Interviewer: One glutamine on a helix of the target is surrounded by side chains from the nanobody's CDR3 loop. The target is a stress-response A/B barrel domain-containing protein from Rhodotorula, and both chains are numbered sequentially, without antibody numbering.

The target sequence: MAPITHVLSFKFKESTSDAEKHLLASSMMALQDQCLLPDSNTKYLTVTGGKNNSPETFHKGFDCTFVVQFDEKDRQYYLDTDPAHQKFKELVGPHVDDIFVFDFTPGVF

The starting nanobody: QVKLQQSGGGLVQPGGSLRLSCAASESVNIFQVMGWYRQAPGNQRELVATITYRGRTKYADSVKGRFTISRDNAKNTVYLQMNNLEPGDTAVYYCNLGLEGSTRDEFNYWGQGTQVTVSS

How do they meet?

Designer: That glutamine is Gln86. CDR3 covers the target's helical stretch from Asp80 to Glu90, CDR1 lies over Lys89 to Ile99, and Arg54 in CDR2 forms a salt bridge with the target's Asp98. All structures and outcomes here are computed, not measured.

Interviewer: The first candidate changes the nanobody's glutamate 100 to tryptophan and arginine 104 to tryptophan. Glu100 hydrogen-bonds through its backbone to the target's Lys89, while Arg104 bonds to the Thr81 backbone and rests against Thr81, Pro83 and Gln86. Does this raise, lower or preserve binding?

Designer: It lowers predicted binding. The variant has no reliable placement, and neither mutation can be blamed alone.

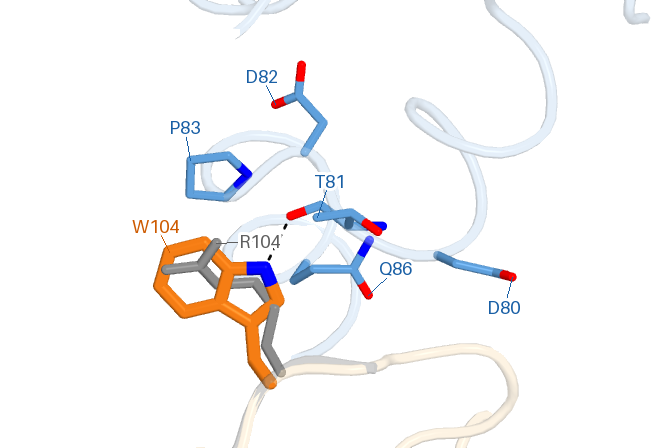
Arginine 104 to tryptophan near Thr81, Pro83 and Gln86, with the old side chain gray, the new one orange and the target's residues blue. Throughout, dashed lines are the polar contacts of just the one model drawn; only those that persist from model to model count as bonds in the text.

Interviewer: Take serine 102 to histidine with phenylalanine 107 to glutamate. Ser102 hydrogen-bonds to the target's Gln86, and Phe107 lies against Gln86, Lys87 and Glu90. Beneficial, detrimental or neutral?

Designer: Severely detrimental, as predicted, with the docking uncertain. Histidine may crowd Gln86, or the new glutamate may repel Glu90.

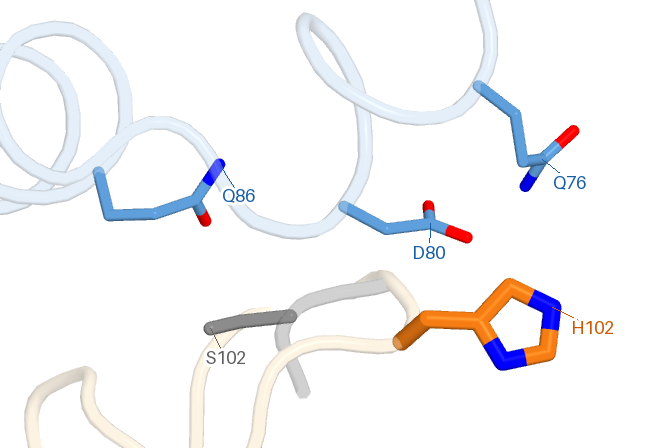
Serine 102 to histidine, laid onto the earlier pose near Asp80 and Gln86.

Interviewer: With only phenylalanine 107 to tyrosine, at that same patch, is binding tightened or loosened?

Designer: Loosened, by the look of the prediction. No dependable pose emerges, but the added hydroxyl may be hard to accommodate.

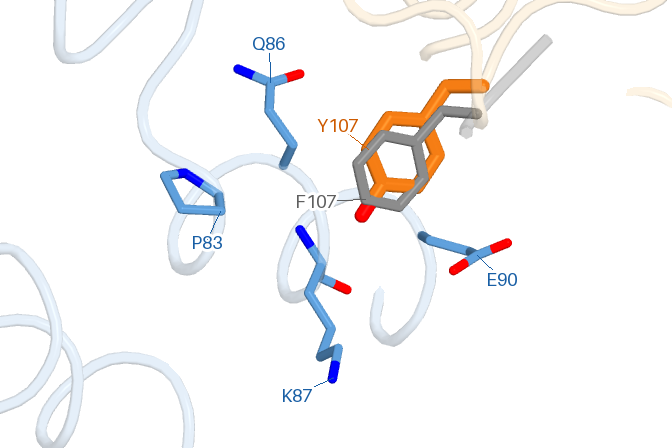
Phenylalanine 107 to tyrosine beside Gln86, Lys87 and Glu90.

Interviewer: Next come leucine 99 to arginine and serine 102 to asparagine. Both original residues touch Gln86, and Leu99 also meets Lys89. Is affinity enhanced over the best design so far?

Designer: No, predicted affinity is diminished, and the pose is unresolved. Arginine might repel Lys89, but the two effects can't be separated.

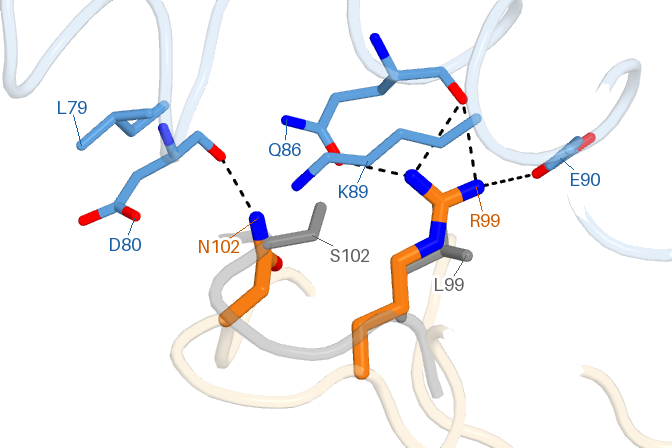
Leucine 99 to arginine and serine 102 to asparagine near Asp80, Gln86 and Lys89.

Interviewer: I only have budget for improvements. Does phenylalanine 107 to isoleucine, over Gln86, Lys87 and Glu90, qualify?

Designer: It doesn't; predicted binding falls sharply, leaving no trustworthy pose. Being hydrophobic seems insufficient, perhaps because a branched chain can't cover the helix as a flat ring does.

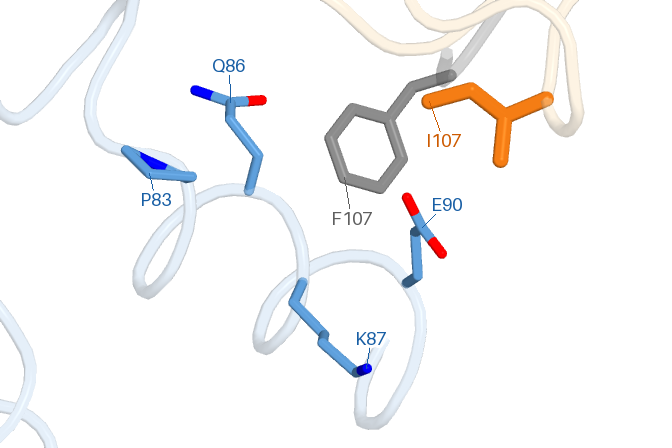
Phenylalanine 107 to isoleucine beside Gln86, Lys87 and Glu90.

Interviewer: What does arginine 104 to aspartate do to binding, given the arginine's reach across Thr81, Pro83 and Gln86?

Designer: It lowers it in the prediction. The placement is doubtful, but aspartate is probably too short, and it brings negative charge near the target's Asp80.

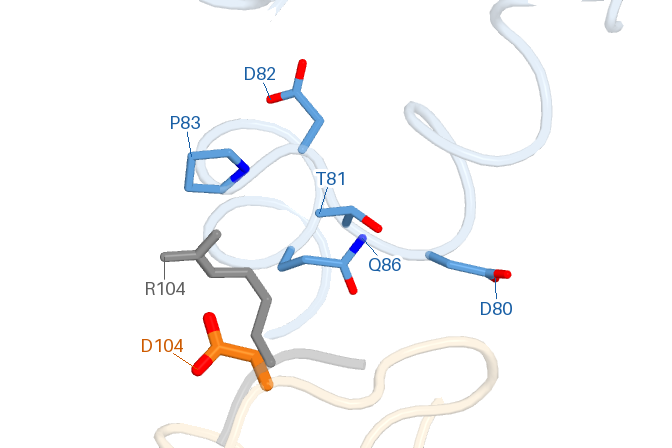
Arginine 104 to aspartate near Asp80, Thr81 and Pro83.

Interviewer: Choose a label for leucine 99 to lysine, where leucine sits against Gln86 and Lys89.

Designer: Detrimental, computationally, with no settled pose. A charge may be a poor substitute for leucine's nonpolar contact, especially beside Lys89.

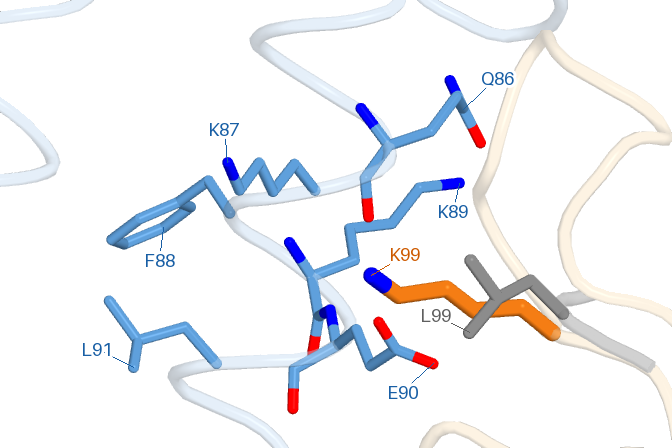
Leucine 99 to lysine, laid onto the earlier pose near Gln86, Lys89 and Glu90.

Interviewer: Does phenylalanine 107 to arginine, on the Gln86, Lys87 and Glu90 patch, tighten or loosen binding?

Designer: It is predicted to loosen it greatly. Arginine could in principle pair with Glu90, but no credible pose appears. Losing the ring presumably costs too much.

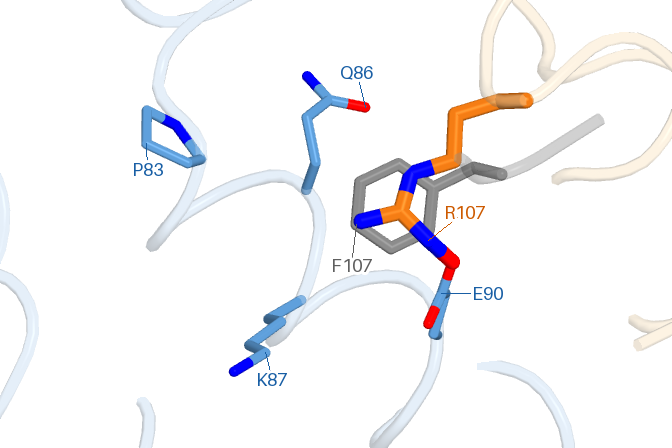
Phenylalanine 107 to arginine beside Gln86, Lys87 and Glu90.

Interviewer: Consider glutamate 100 to tyrosine, where only the backbone bonds to Lys89. Is affinity enhanced?

Designer: Yes, predicted affinity is enhanced, making this the best design so far. The backbone bond stays, and the nanobody's Ile30 loses touch with the target's Ile99. The contacts don't explain the gain, though shedding negative charge may help near this acidic site.

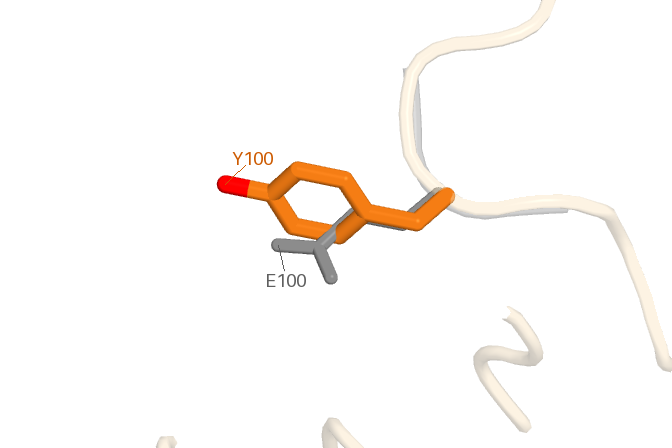
Glutamate 100 to tyrosine, with no target residue close enough to draw.

Interviewer: Keeping Tyr100, does threonine 103 to serine earn a place in my budget? Thr103 pairs backbone to backbone with Asp80, and also hydrogen-bonds to that backbone and to Thr81.

Designer: It doesn't; predicted binding is about flat, so threonine stays. Serine makes the same bonds, suggesting the methyl group adds little.

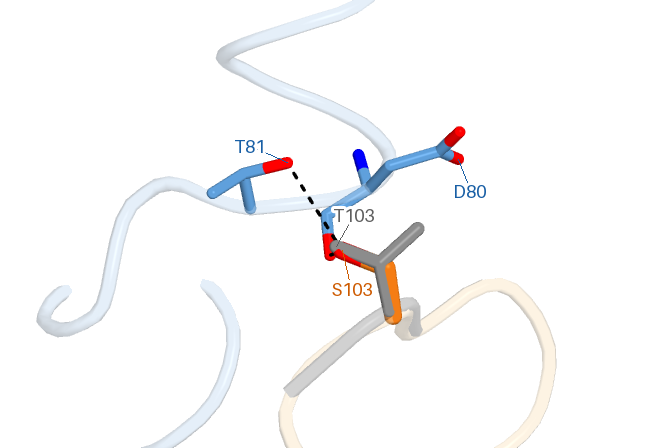
Threonine 103 to serine beside Asp80 and Thr81.

Interviewer: Does threonine 103 to arginine, at those same Asp80 and Thr81 contacts, raise, lower or preserve binding?

Designer: It raises predicted binding and is carried forward. Arginine gives up the hydroxyl's bonds but keeps the backbone pairing, lies along Asp80 and forms a salt bridge with it. Complementary charge plausibly outweighs the loss.

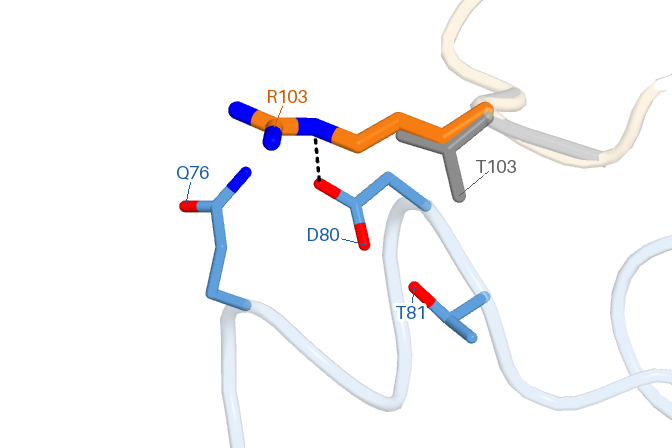
Threonine 103 to arginine near Gln76, Asp80 and Thr81.

Interviewer: On that design, how would you label arginine 104 to serine, replacing the residue that spans Thr81, Pro83 and Gln86?

Designer: Detrimental, by prediction. Serine merely grazes Asp80. As with aspartate, a short side chain apparently can't cover that surface.

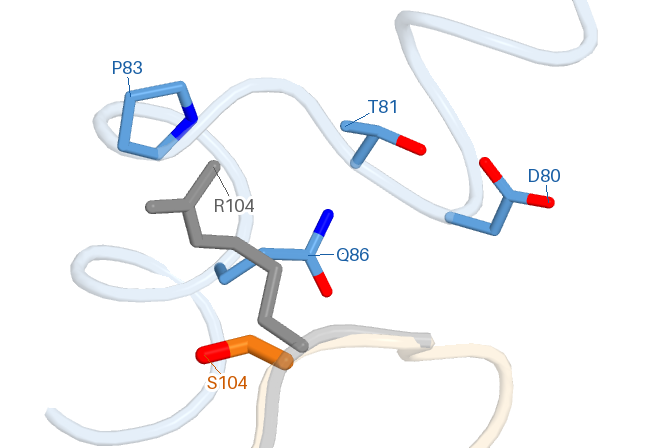
Arginine 104 to serine near Asp80, Thr81, Pro83 and Gln86.

Interviewer: In CDR1, take phenylalanine 31 to leucine with glutamine 32 to aspartate. Phe31 touches the target's Lys89, Val92, Gly93 and Ile99, while Gln32 has no steady contact. Tightened or loosened?

Designer: Tightened, according to the prediction, so both join the best design so far. Leu31 keeps those contacts except Val92, and Asp32 makes no lasting contact. Leucine may fit more comfortably, but neither mutation can take the credit alone.

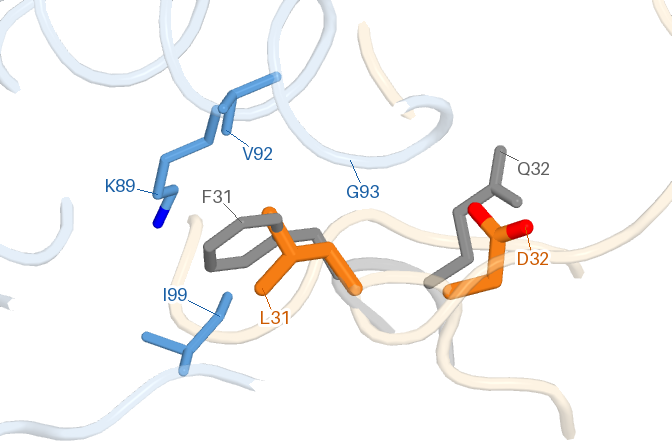
Phenylalanine 31 to leucine and glutamine 32 to aspartate, with Lys89, Val92, Gly93 and Ile99.

Interviewer: Ser102 now both bonds to Gln86 and nestles against it. Does serine 102 to arginine enhance affinity?

Designer: No, predicted affinity is greatly diminished. No convincing pose remains, perhaps because arginine is too large for the space.

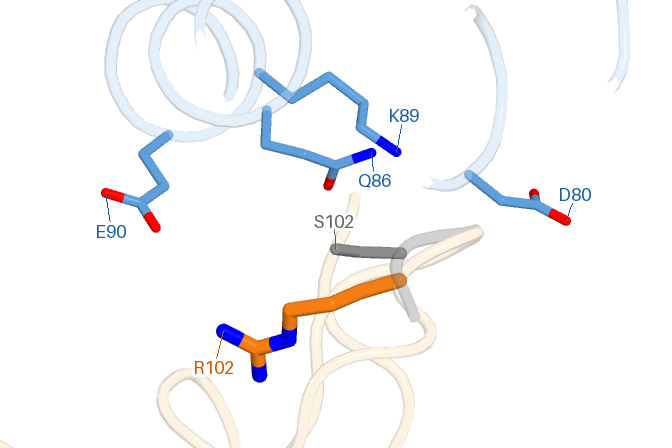
Serine 102 to arginine near Asp80, Gln86 and Lys89.

Interviewer: Would serine 102 to glutamine, at that Gln86 contact, qualify as an improvement?

Designer: It wouldn't; predicted binding drops steeply. Glutamine only brushes Asp80, Gln86 and Lys89, and Arg104 loses Thr81 and Pro83. The longer side chain seems to displace the loop.

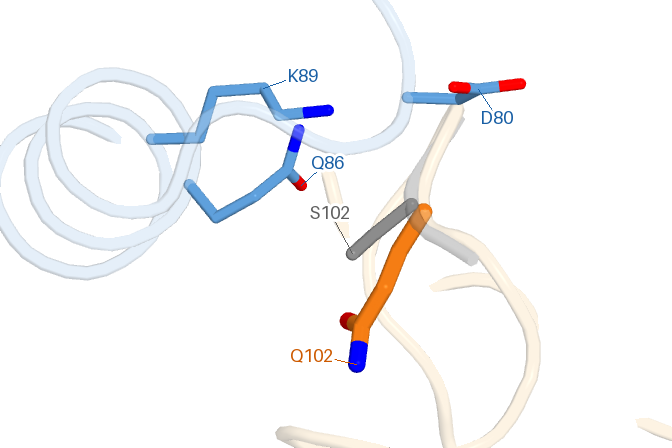
Serine 102 to glutamine near Asp80, Gln86 and Lys89.

Interviewer: And serine 102 to aspartate, again facing Gln86: is binding raised, lowered or preserved?

Designer: Lowered a great deal, in the model. Aspartate touches Gln86 without the hydrogen bond. Leu99 gains Glu90, but Arg104 loses its Thr81 bond and Phe107 leaves Gln86 and Lys87. Even a short side chain seems disruptive here when it carries a carboxylate.

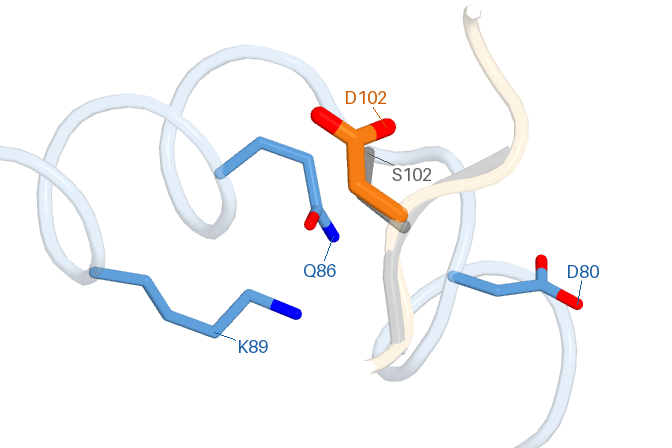
Serine 102 to aspartate near Asp80, Gln86 and Lys89.

Interviewer: Which label fits leucine 99 to phenylalanine, against Gln86 and Lys89?

Designer: Strongly detrimental, as computed, with the pose in doubt. Since lysine also fares badly, the position probably needs leucine's shape as well as its nonpolar character.

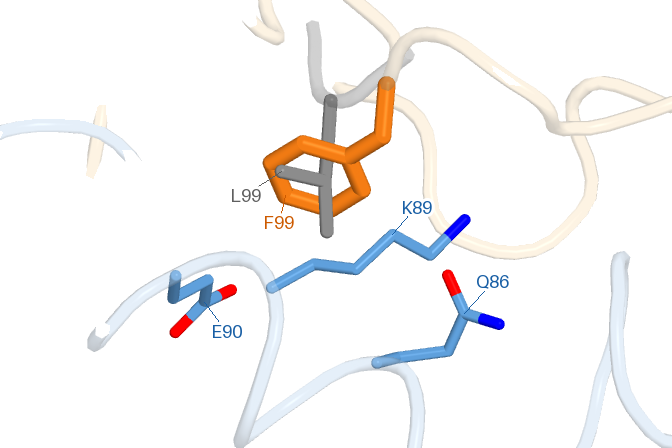
Leucine 99 to phenylalanine near Gln86, Lys89 and Glu90.

Interviewer: Does serine 102 to lysine, replacing Gln86's hydrogen-bond partner, tighten or loosen binding?

Designer: It loosens predicted binding considerably. Lys102 contacts Asp80 and bonds to it through the backbone, while Arg103 loses its backbone pairing and close fit there, and Leu99 leaves Gln86. The new contact apparently comes at its neighbors' expense.

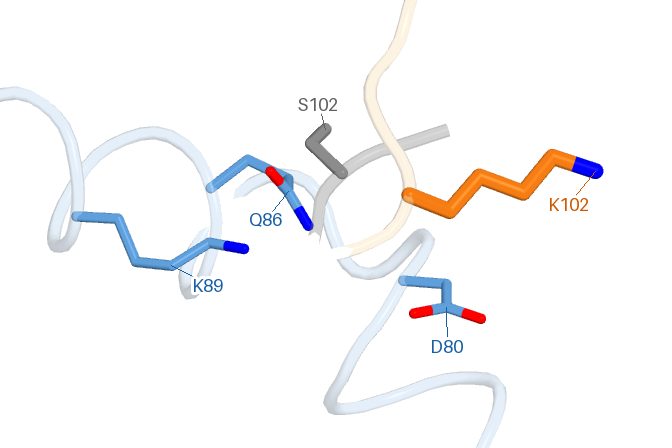
Serine 102 to lysine near Asp80, Gln86 and Lys89.

Interviewer: Does serine 102 to threonine, at the same Gln86 contact, enhance affinity?

Designer: No, predicted affinity is comparable, so serine stays. Threonine keeps the Gln86 contacts and adds a bond to the Asp80 backbone, without evident gain. A small hydroxyl side chain seems to be what fits.

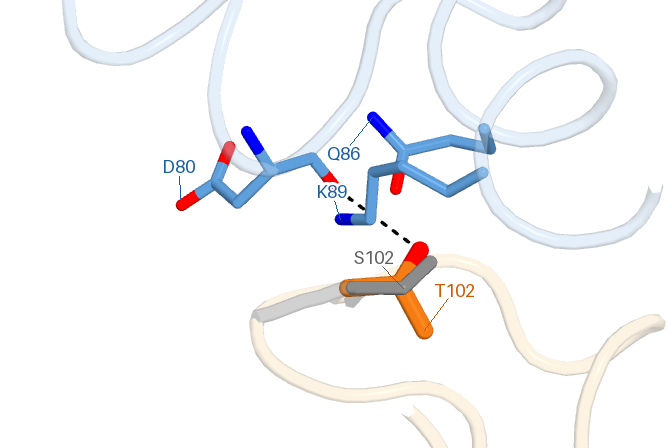
Serine 102 to threonine near Asp80, Gln86 and Lys89.

Interviewer: Which design is best overall?

Designer: The one with Leu31, Asp32, Tyr100 and Arg103. It is predicted to bind far better than the start, with a confidently modelled interface. Arg103 still lies against Asp80, although the salt bridge isn't evident in this final model.

Its sequence: QVKLQQSGGGLVQPGGSLRLSCAASESVNILDVMGWYRQAPGNQRELVATITYRGRTKYADSVKGRFTISRDNAKNTVYLQMNNLEPGDTAVYYCNLGLYGSRRDEFNYWGQGTQVTVSS

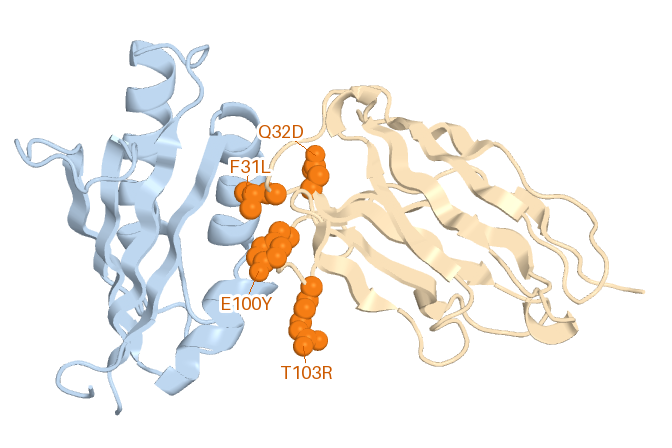
The final complex, with the target pale blue, the nanobody pale orange and the changed side chains as orange spheres.

Interviewer: So what does this target want from a binder?

Designer: The predictions favor a close CDR3 fit around the target's Gln86: leucine at 99, serine or threonine at 102, a long arginine at 104 and phenylalanine at 107. They favor arginine at 103 beside Asp80, and tyrosine over glutamate at 100, whose backbone holds Lys89. Leu31, supported only together with Asp32, joins Ile30 against the target's Ile99, while Arg54 pairs with Asp98. They argue against bulk or charge at 99 and 102, short side chains at 104, and replacing Phe107, even with tyrosine.